# Substitutions in a minibinder against a Rhodococcus (2Fe-2S)-binding protein

The target was a (2Fe-2S)-binding protein from Rhodococcus.

Target sequence: MTKVTYHLPDGTSARIDVEPGETLMNAALRNNLPGIVAECGGSCACATCHVHLPKKYSYCFTPPTDEETDLIAYLDAADDESRLSCQLVVDDSDNEIHIRVADSR

Starting binder sequence: NHMERLKEIKKNIRLIALWIKAIIATIENAPRKLEEAISAYESGEAKLSEEEFKAELREITENAISDIKLHIKLIRKASKRIIELL

The two are predicted to dock like this:
């Protein structure tokens, strides 16, 4: 079970236990975290699931597809740590991860 | 170079289609969220003051509008990109 700390745009944070096979978006949604909204339905199209994943945690997830990269290129807040949280699936390891929820609004 | 332009146009068409789906999802989800919030308040299940309840309804509405505006902006960017590639 992976422990994920979501750092929100308002400077607060929330720590969630994320189950194997769950996306970071779905875990945030079931915990009602602000700034991540279910509107994209996991279709990897939604700018509202934009997060910043520090490079040291990149090994915890599969790299972005070309489709994810193409979408991120349109986002105003994007940088080289940008990912879509609907694409970040947790495995069964006991990791602790910190991510920042993007201020896309 | 012509084939690369066509590939880029296809990418942008797919992005536009996905963002339209996101807008449709927002239009469907926001009224449901409002109805659930109202029902929870009326039943007493949500232990909210009247001011907290109003703030929740405002937040749901403002988030939906903001999300739609964002996705429309992205659709416009991709549409301009397609036109540039013609």

All structures and outcomes described here were predicted by computation, and none was measured in an experiment.

## L18K and A78L

The starting binder served as the first reference. Its L18, in helix 1, rested against target A45, while A78, in helix 2, only grazed target Y74. With L18K and A78L in place, predicted binding was far weaker than for the reference. The mutant could not be placed reliably on the target, so no contacts explained the loss.

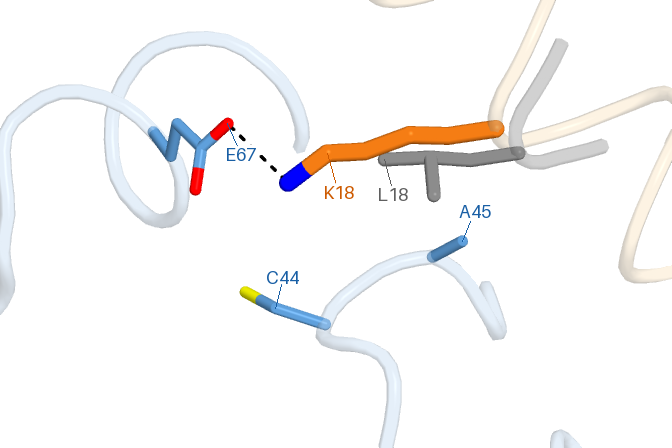
L18K near target C44, A45 and E67, with the old side chain gray, the new one orange and target residues blue. These views use one predicted model apiece and draw its polar contacts as dashes; a bond that most other predictions lack is treated as absent in the text.

## W19F and A78V

Binder W19, in helix 1, hydrogen-bonded to the backbone of target A45 and touched target L71 and Y74; binder A78 hardly reached that tyrosine. Computationally, the mutant carrying W19F and A78V bound more favorably than the reference, and replaced it. F19 kept only the contact with target L71, while binder V78 and R81 now met target Y74. Fuller packing around the tyrosine may have outweighed the lost hydrogen bond.

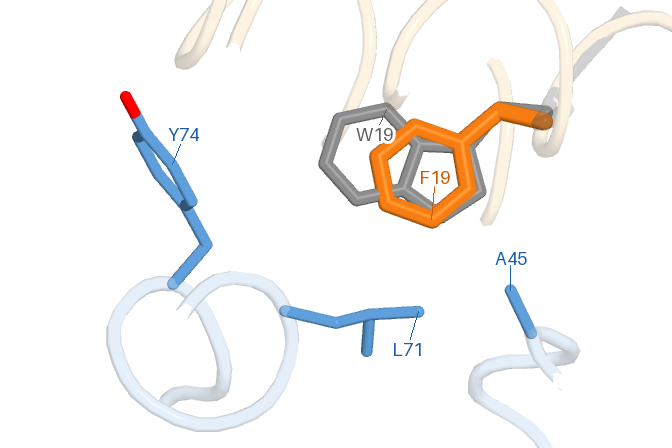
W19F beside target A45, L71 and Y74.

## H71W and L74M

In helix 2, binder H71 hydrogen-bonded to the backbone of target A47, and L74 lay against target Y74 and L75. Given H71W and L74M, the mutant was expected to fall far short of the reference. No dependable bound structure emerged. Tryptophan may have been too bulky to reproduce the histidine's hydrogen bond, although its effect was not isolated.

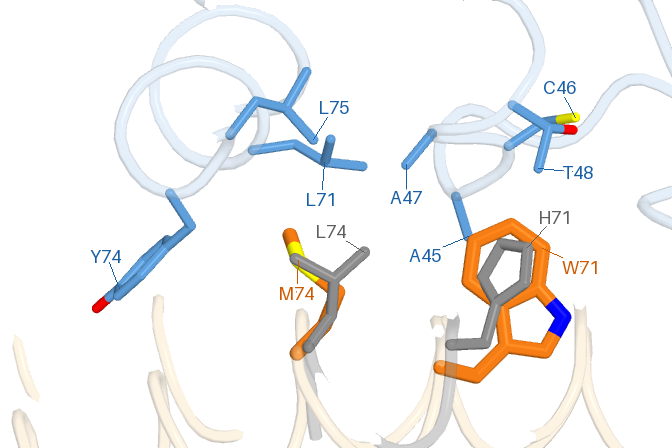
H71W and L74M among target C46, A47, Y74 and L75.

## D67E, K73E and K77N

Along helix 2, binder D67 touched target T48, K73 and K77 formed salt bridges with target D76, and K77 also bonded to the backbone of target Y74. D67E, K73E and K77N were predicted to make a poorer binder than the reference. Binder E67 hydrogen-bonded to the backbone of target E39 but brought like charges together, and the bridges to D76 disappeared. Less favorable electrostatics probably contributed.

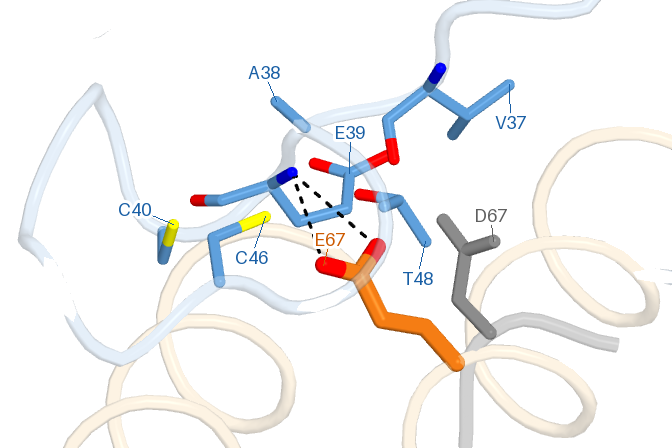
D67E near target E39, C40 and T48.

## L18W and A25R

In helix 1, binder L18 contacted target A45 and E67, and A25 contacted target C40. Together, L18W and A25R amounted to a downgrade in modelled binding. Both larger residues kept those partners, and R25 added a hydrogen bond to the C40 backbone. The salt bridge to target E39 passed from binder R32 to K33. These contacts offered no clear reason for the decline.

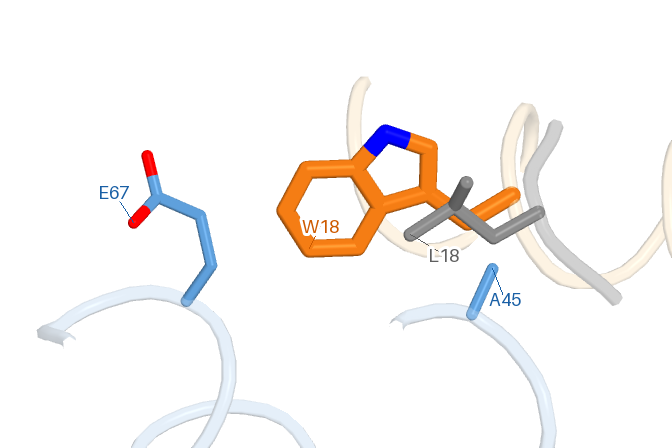
L18W beside target A45 and E67.

## L15V and L74Y

Binder L15, in helix 1, lay against target D70, L71 and Y74, and binder L74 against target Y74 and L75. Set against the reference, the L15V and L74Y mutant was predicted to bind more tightly, and both substitutions were carried forward. V15 kept the same partners. Binder Y74 added packing against target A47 and D76 and a hydrogen bond to the D76 backbone, suggesting that a long aromatic side chain with a polar tip suited this site.

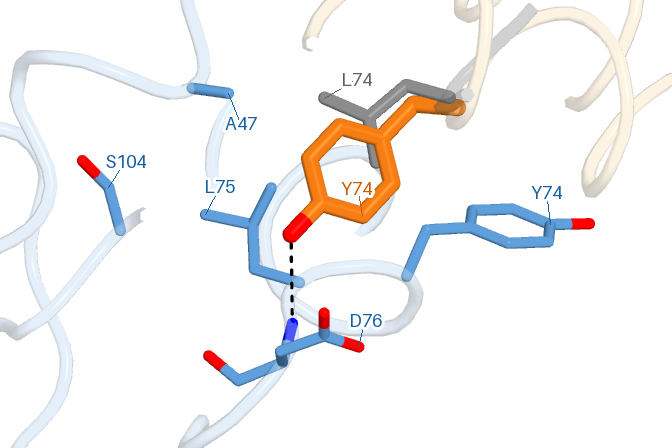
L74Y among target A47, Y74, L75 and D76.

## V15L, E28K and Y74L

This mutant restored both leucines and changed binder E28, a helix 1 residue without a lasting target contact. V15 had touched target D70, L71 and Y74, and binder Y74 had reached from target A47 to D76. With V15L, E28K and Y74L in place, computed binding was weaker than for the reference. L74 lost target A47 and D76, consistent with a useful role for the tyrosine.

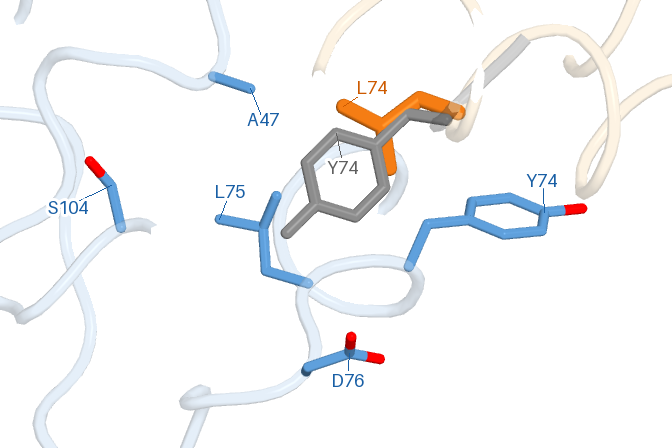
Y74L among target A47, Y74, L75 and D76.

## E35K, F53H and K73Y

Binder E35 in helix 1 and F53 in helix 2 had no persistent target partners, whereas K73 paired with target D76. Computationally, the mutant carrying E35K, F53H and K73Y bound more favorably and became the reference. Y73 both packed against D76 and hydrogen-bonded to it; binder A22 also gained target C46, and K77 settled against target Y74. K73Y was the likeliest contributor, though it was not tested alone.

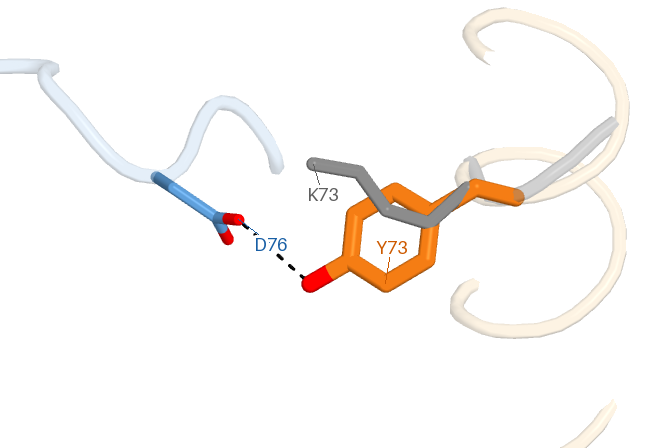
K73Y beside target D76.

## F19M, A25E and K77E

Binder F19 touched target L71, A25 touched target C40, and K77 engaged target Y74 and D76. Given F19M, A25E and K77E, the mutant was expected to bind far less well than the reference. M19 retained its partner and E25 gained a hydrogen bond to target S43, but E77 lost the lysine's salt bridge and hydrogen bond. Reversing the charge near acidic D76 was plausibly costly.

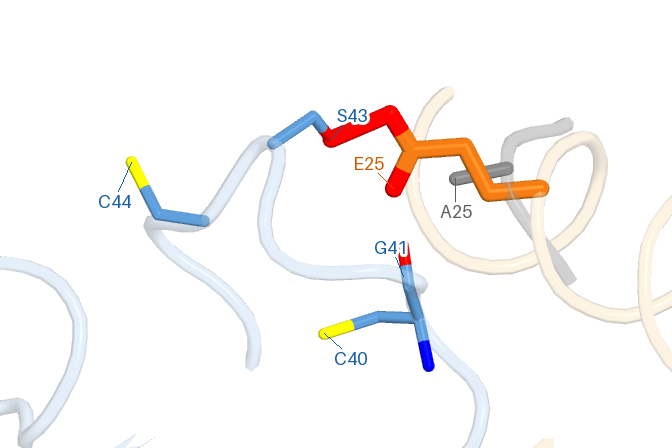
A25E near target C40, G41, S43 and C44.

## N63K, D67E and Y74H

In helix 2, binder N63 touched target V37 and E39, D67 engaged target E39 and R105, and the tyrosine at 74 spanned target A47, Y74, L75 and D76. N63K, D67E and Y74H were predicted to make a much poorer binder than the reference. K63 disengaged, binder E67 only brushed target E39, and H74 kept just target L75. The loss probably reflected this loosening along the helix.

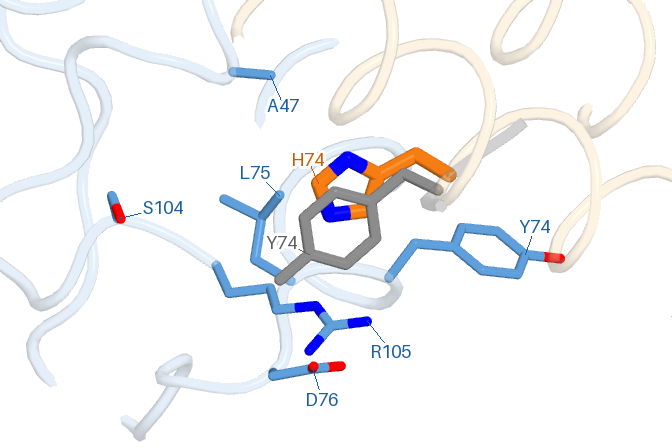
Y74H among target A47, Y74, L75 and D76.

## Y74D and R81F

Binder Y74 packed broadly and bonded to the backbone of target D76, while R81, farther along helix 2, leaned on target Y74. The pair Y74D and R81F represented a large downgrade in predicted binding. The bound arrangement was too uncertain to interpret, but a short acid would be an unlikely replacement for an aromatic ring beside target D76.

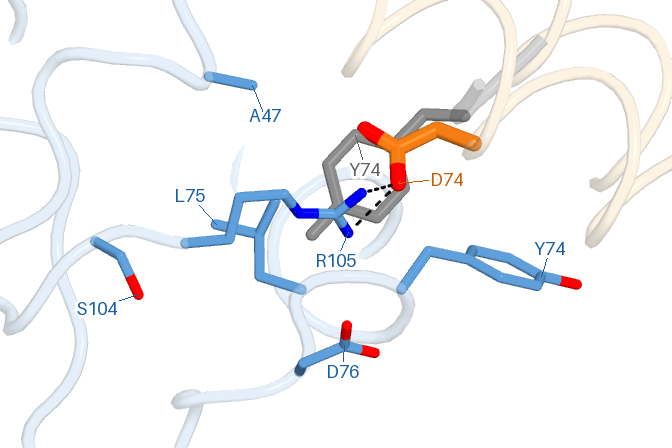
Y74D among target A47, Y74, L75 and D76.

## L18P, F19R and A22N

Binder L18 and F19 covered target L71, and A22, a turn farther along helix 1, met target C46. Against the reference, the L18P, F19R and A22N mutant was modelled as binding far more weakly. It yielded no trustworthy complex. Proline may have disrupted the helix, and the polar replacements probably suited this nonpolar patch poorly.

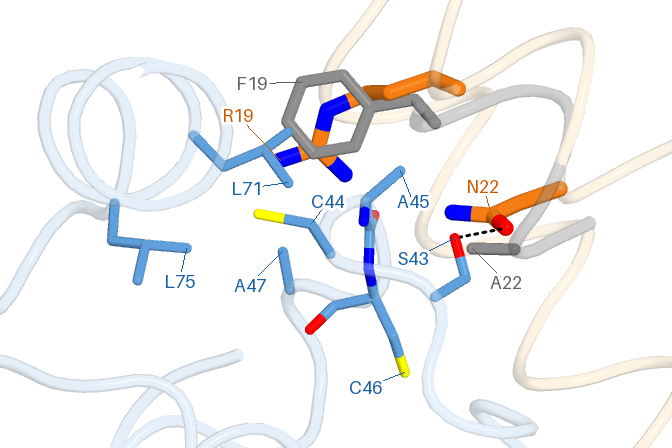
A22N and F19R near target A45, C46, A47 and L71.

## K33A, S66A and Y73L

Binder K33, in helix 1, formed a salt bridge with target E39; in helix 2, S66 skimmed target R105 and Y73 bonded to target D76. With K33A, S66A and Y73L in place, predicted binding was weaker than for the reference. A33 scarcely reached E39, and A66 and L73 held no stable contacts, suggesting that the polar interactions with the target's acids had been useful.

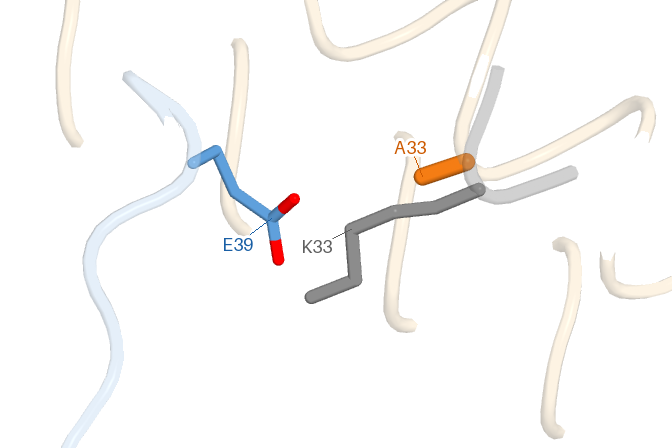
K33A beside target E39.

## V15A and L70K

Binder V15 touched target D70, L71 and Y74, while binder L70, in helix 2, touched target A47. Computationally, the mutant carrying V15A and L70K bound much less favorably than the reference. A15 retained only target Y74, K70 turned to target T48 and S104, and binder D67 lost its bridge to target R105. Reduced packing and a positive charge near R105 could both have contributed.

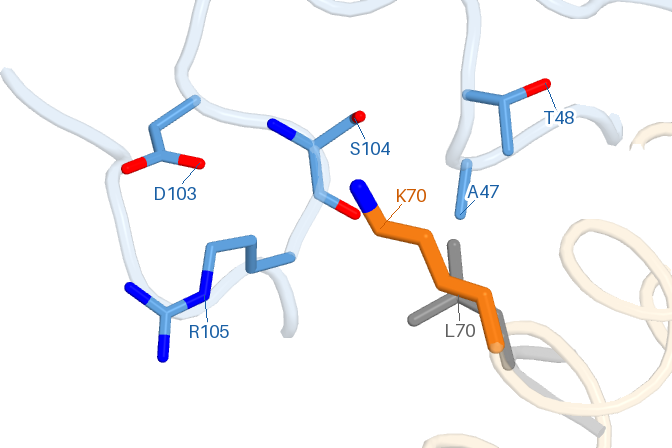
L70K near target A47, T48, S104 and R105.

## F19M, N63Y and S66Q

Binder F19 met target L71, N63 met target V37 and E39, and S66 lightly touched target R105. Given F19M, N63Y and S66Q, the mutant was expected to fall short of the reference. M19 still reached L71, but Y63 kept only V37 and Q66 found no steady partner. Binder A22 lost target C46 and D67 lost its salt bridge, so the cost may have been partly indirect.

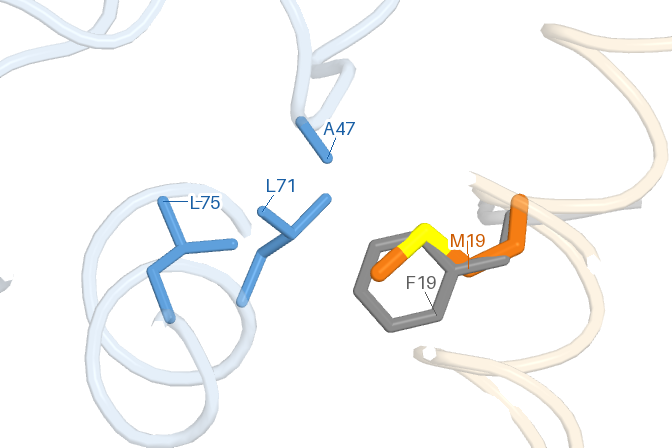
F19M beside target A47, L71 and L75.

## K11R, V15M and K77N

Binder K11, in helix 1, grazed target D70, V15 lay against target D70, L71 and Y74, and K77 held target Y74 and D76. K11R, V15M and K77N were predicted to make a far poorer binder than the reference. R11 gained a salt bridge to D70 and M15 kept its partners, but N77 disengaged. Losing the lysine was a plausible cause, although the larger methionine may also have disturbed nearby packing.

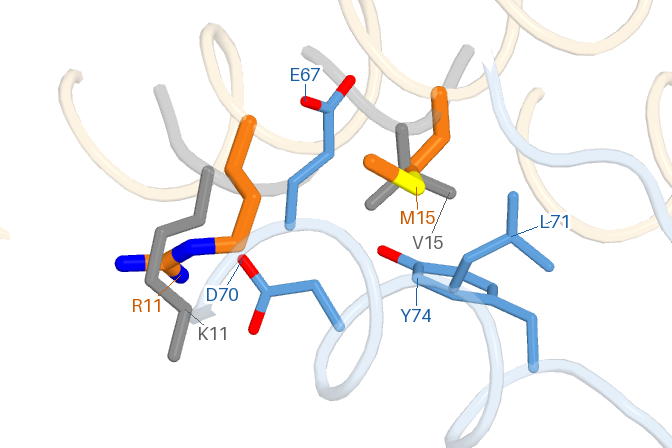
V15M and K11R near target E67, D70, L71 and Y74.

## L70V and V78E

Binder L70 rested on target A47, and V78 on target Y74. Together, L70V and V78E were a severe downgrade to computed binding. V70 shifted to target T48 and R105. E78 still touched target Y74, but binder Y74 lost its packing there and K77 its hydrogen bond. A carboxylate may have been a poor neighbor for the target's aromatic ring.

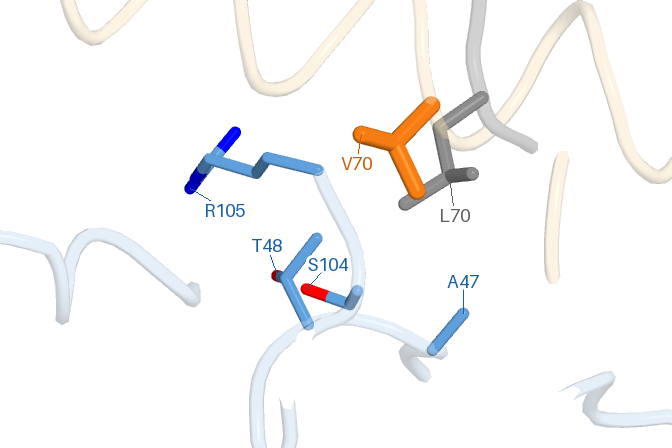
L70V near target A47, T48, S104 and R105.

## K11R and L70V

Binder K11 had only glancing contact with target D70, and binder L70 touched target A47. Compared with the reference, the K11R and L70V mutant was predicted to bind about equally, and it was not carried forward. R11 formed a salt bridge with target D70, and V70 met target T48 and R105. Their joint tolerance suggested that the earlier losses owed more to V78E, and to V15M or K77N.

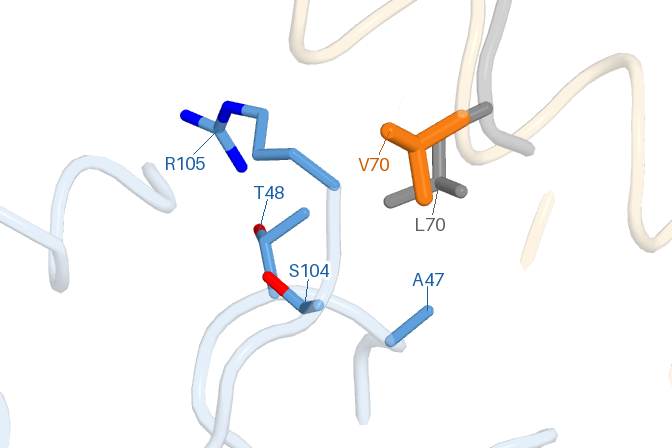
L70V beside target A47, T48, S104 and R105.

## I60N and H71W

Binder I60, in helix 2, brushed target E39, while H71 fitted against target C46 and A47 and bonded to the A47 backbone. With I60N and H71W in place, modelled binding was far weaker than for the reference. N60 made no lasting contact. W71 extended to target T48 but lacked the hydrogen bond, and binder V15, A22 and A25 each lost a partner, possibly because the larger ring displaced the binder.

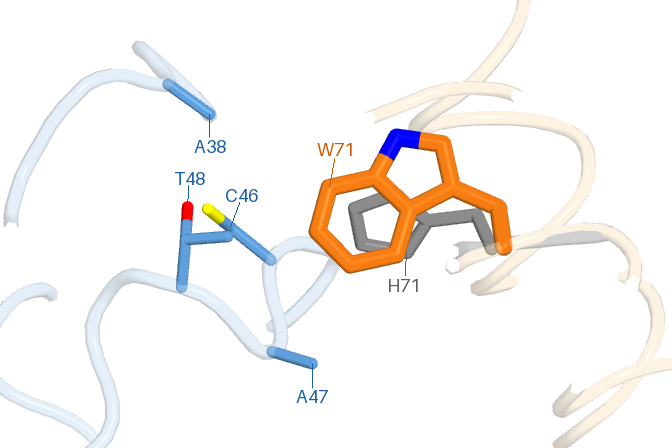
H71W among target A38, C46, A47 and T48.

## The final design and what the target favored

The best design carried L15V, W19F, E35K, F53H, K73Y, L74Y and A78V. It was predicted to bind far better than the starting binder, with a confidently modelled interface.

Final binder sequence: NHMERLKEIKKNIRVIALFIKAIIATIENAPRKLKEAISAYESGEAKLSEEEHKAELREITENAISDIKLHIYYIRKVSKRIIELL

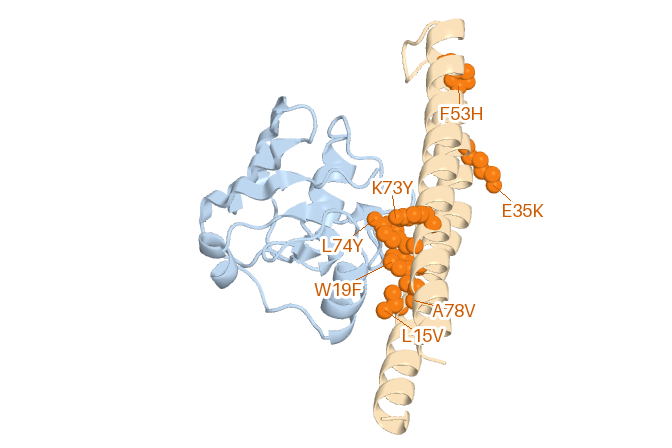
The final complex, with the target pale blue, the binder pale orange and side chains that differ from the start as orange spheres.

The predictions favored hydrophobic cover for target L71 and Y74, supplied by binder V15, L18, F19 and V78, with small residues at 22 and 25 facing target C46 and C40. Around target D76, they favored tyrosines at binder positions 73 and 74, which combined packing with hydrogen bonding, and a lysine at 77 for the salt bridge. They also favored keeping binder H71 against the backbone of target A47, and the polar K33, N63 and D67 around target E39. Binder position 70 appeared to accept either leucine or valine.

The predictions disfavored mutants with acids at binder positions 74, 77 or 78, positive charges at 18, 19 or 70, tryptophan at 71, or proline at 18. Because the substitutions always came in groups, these preferences remained inferences about individual positions.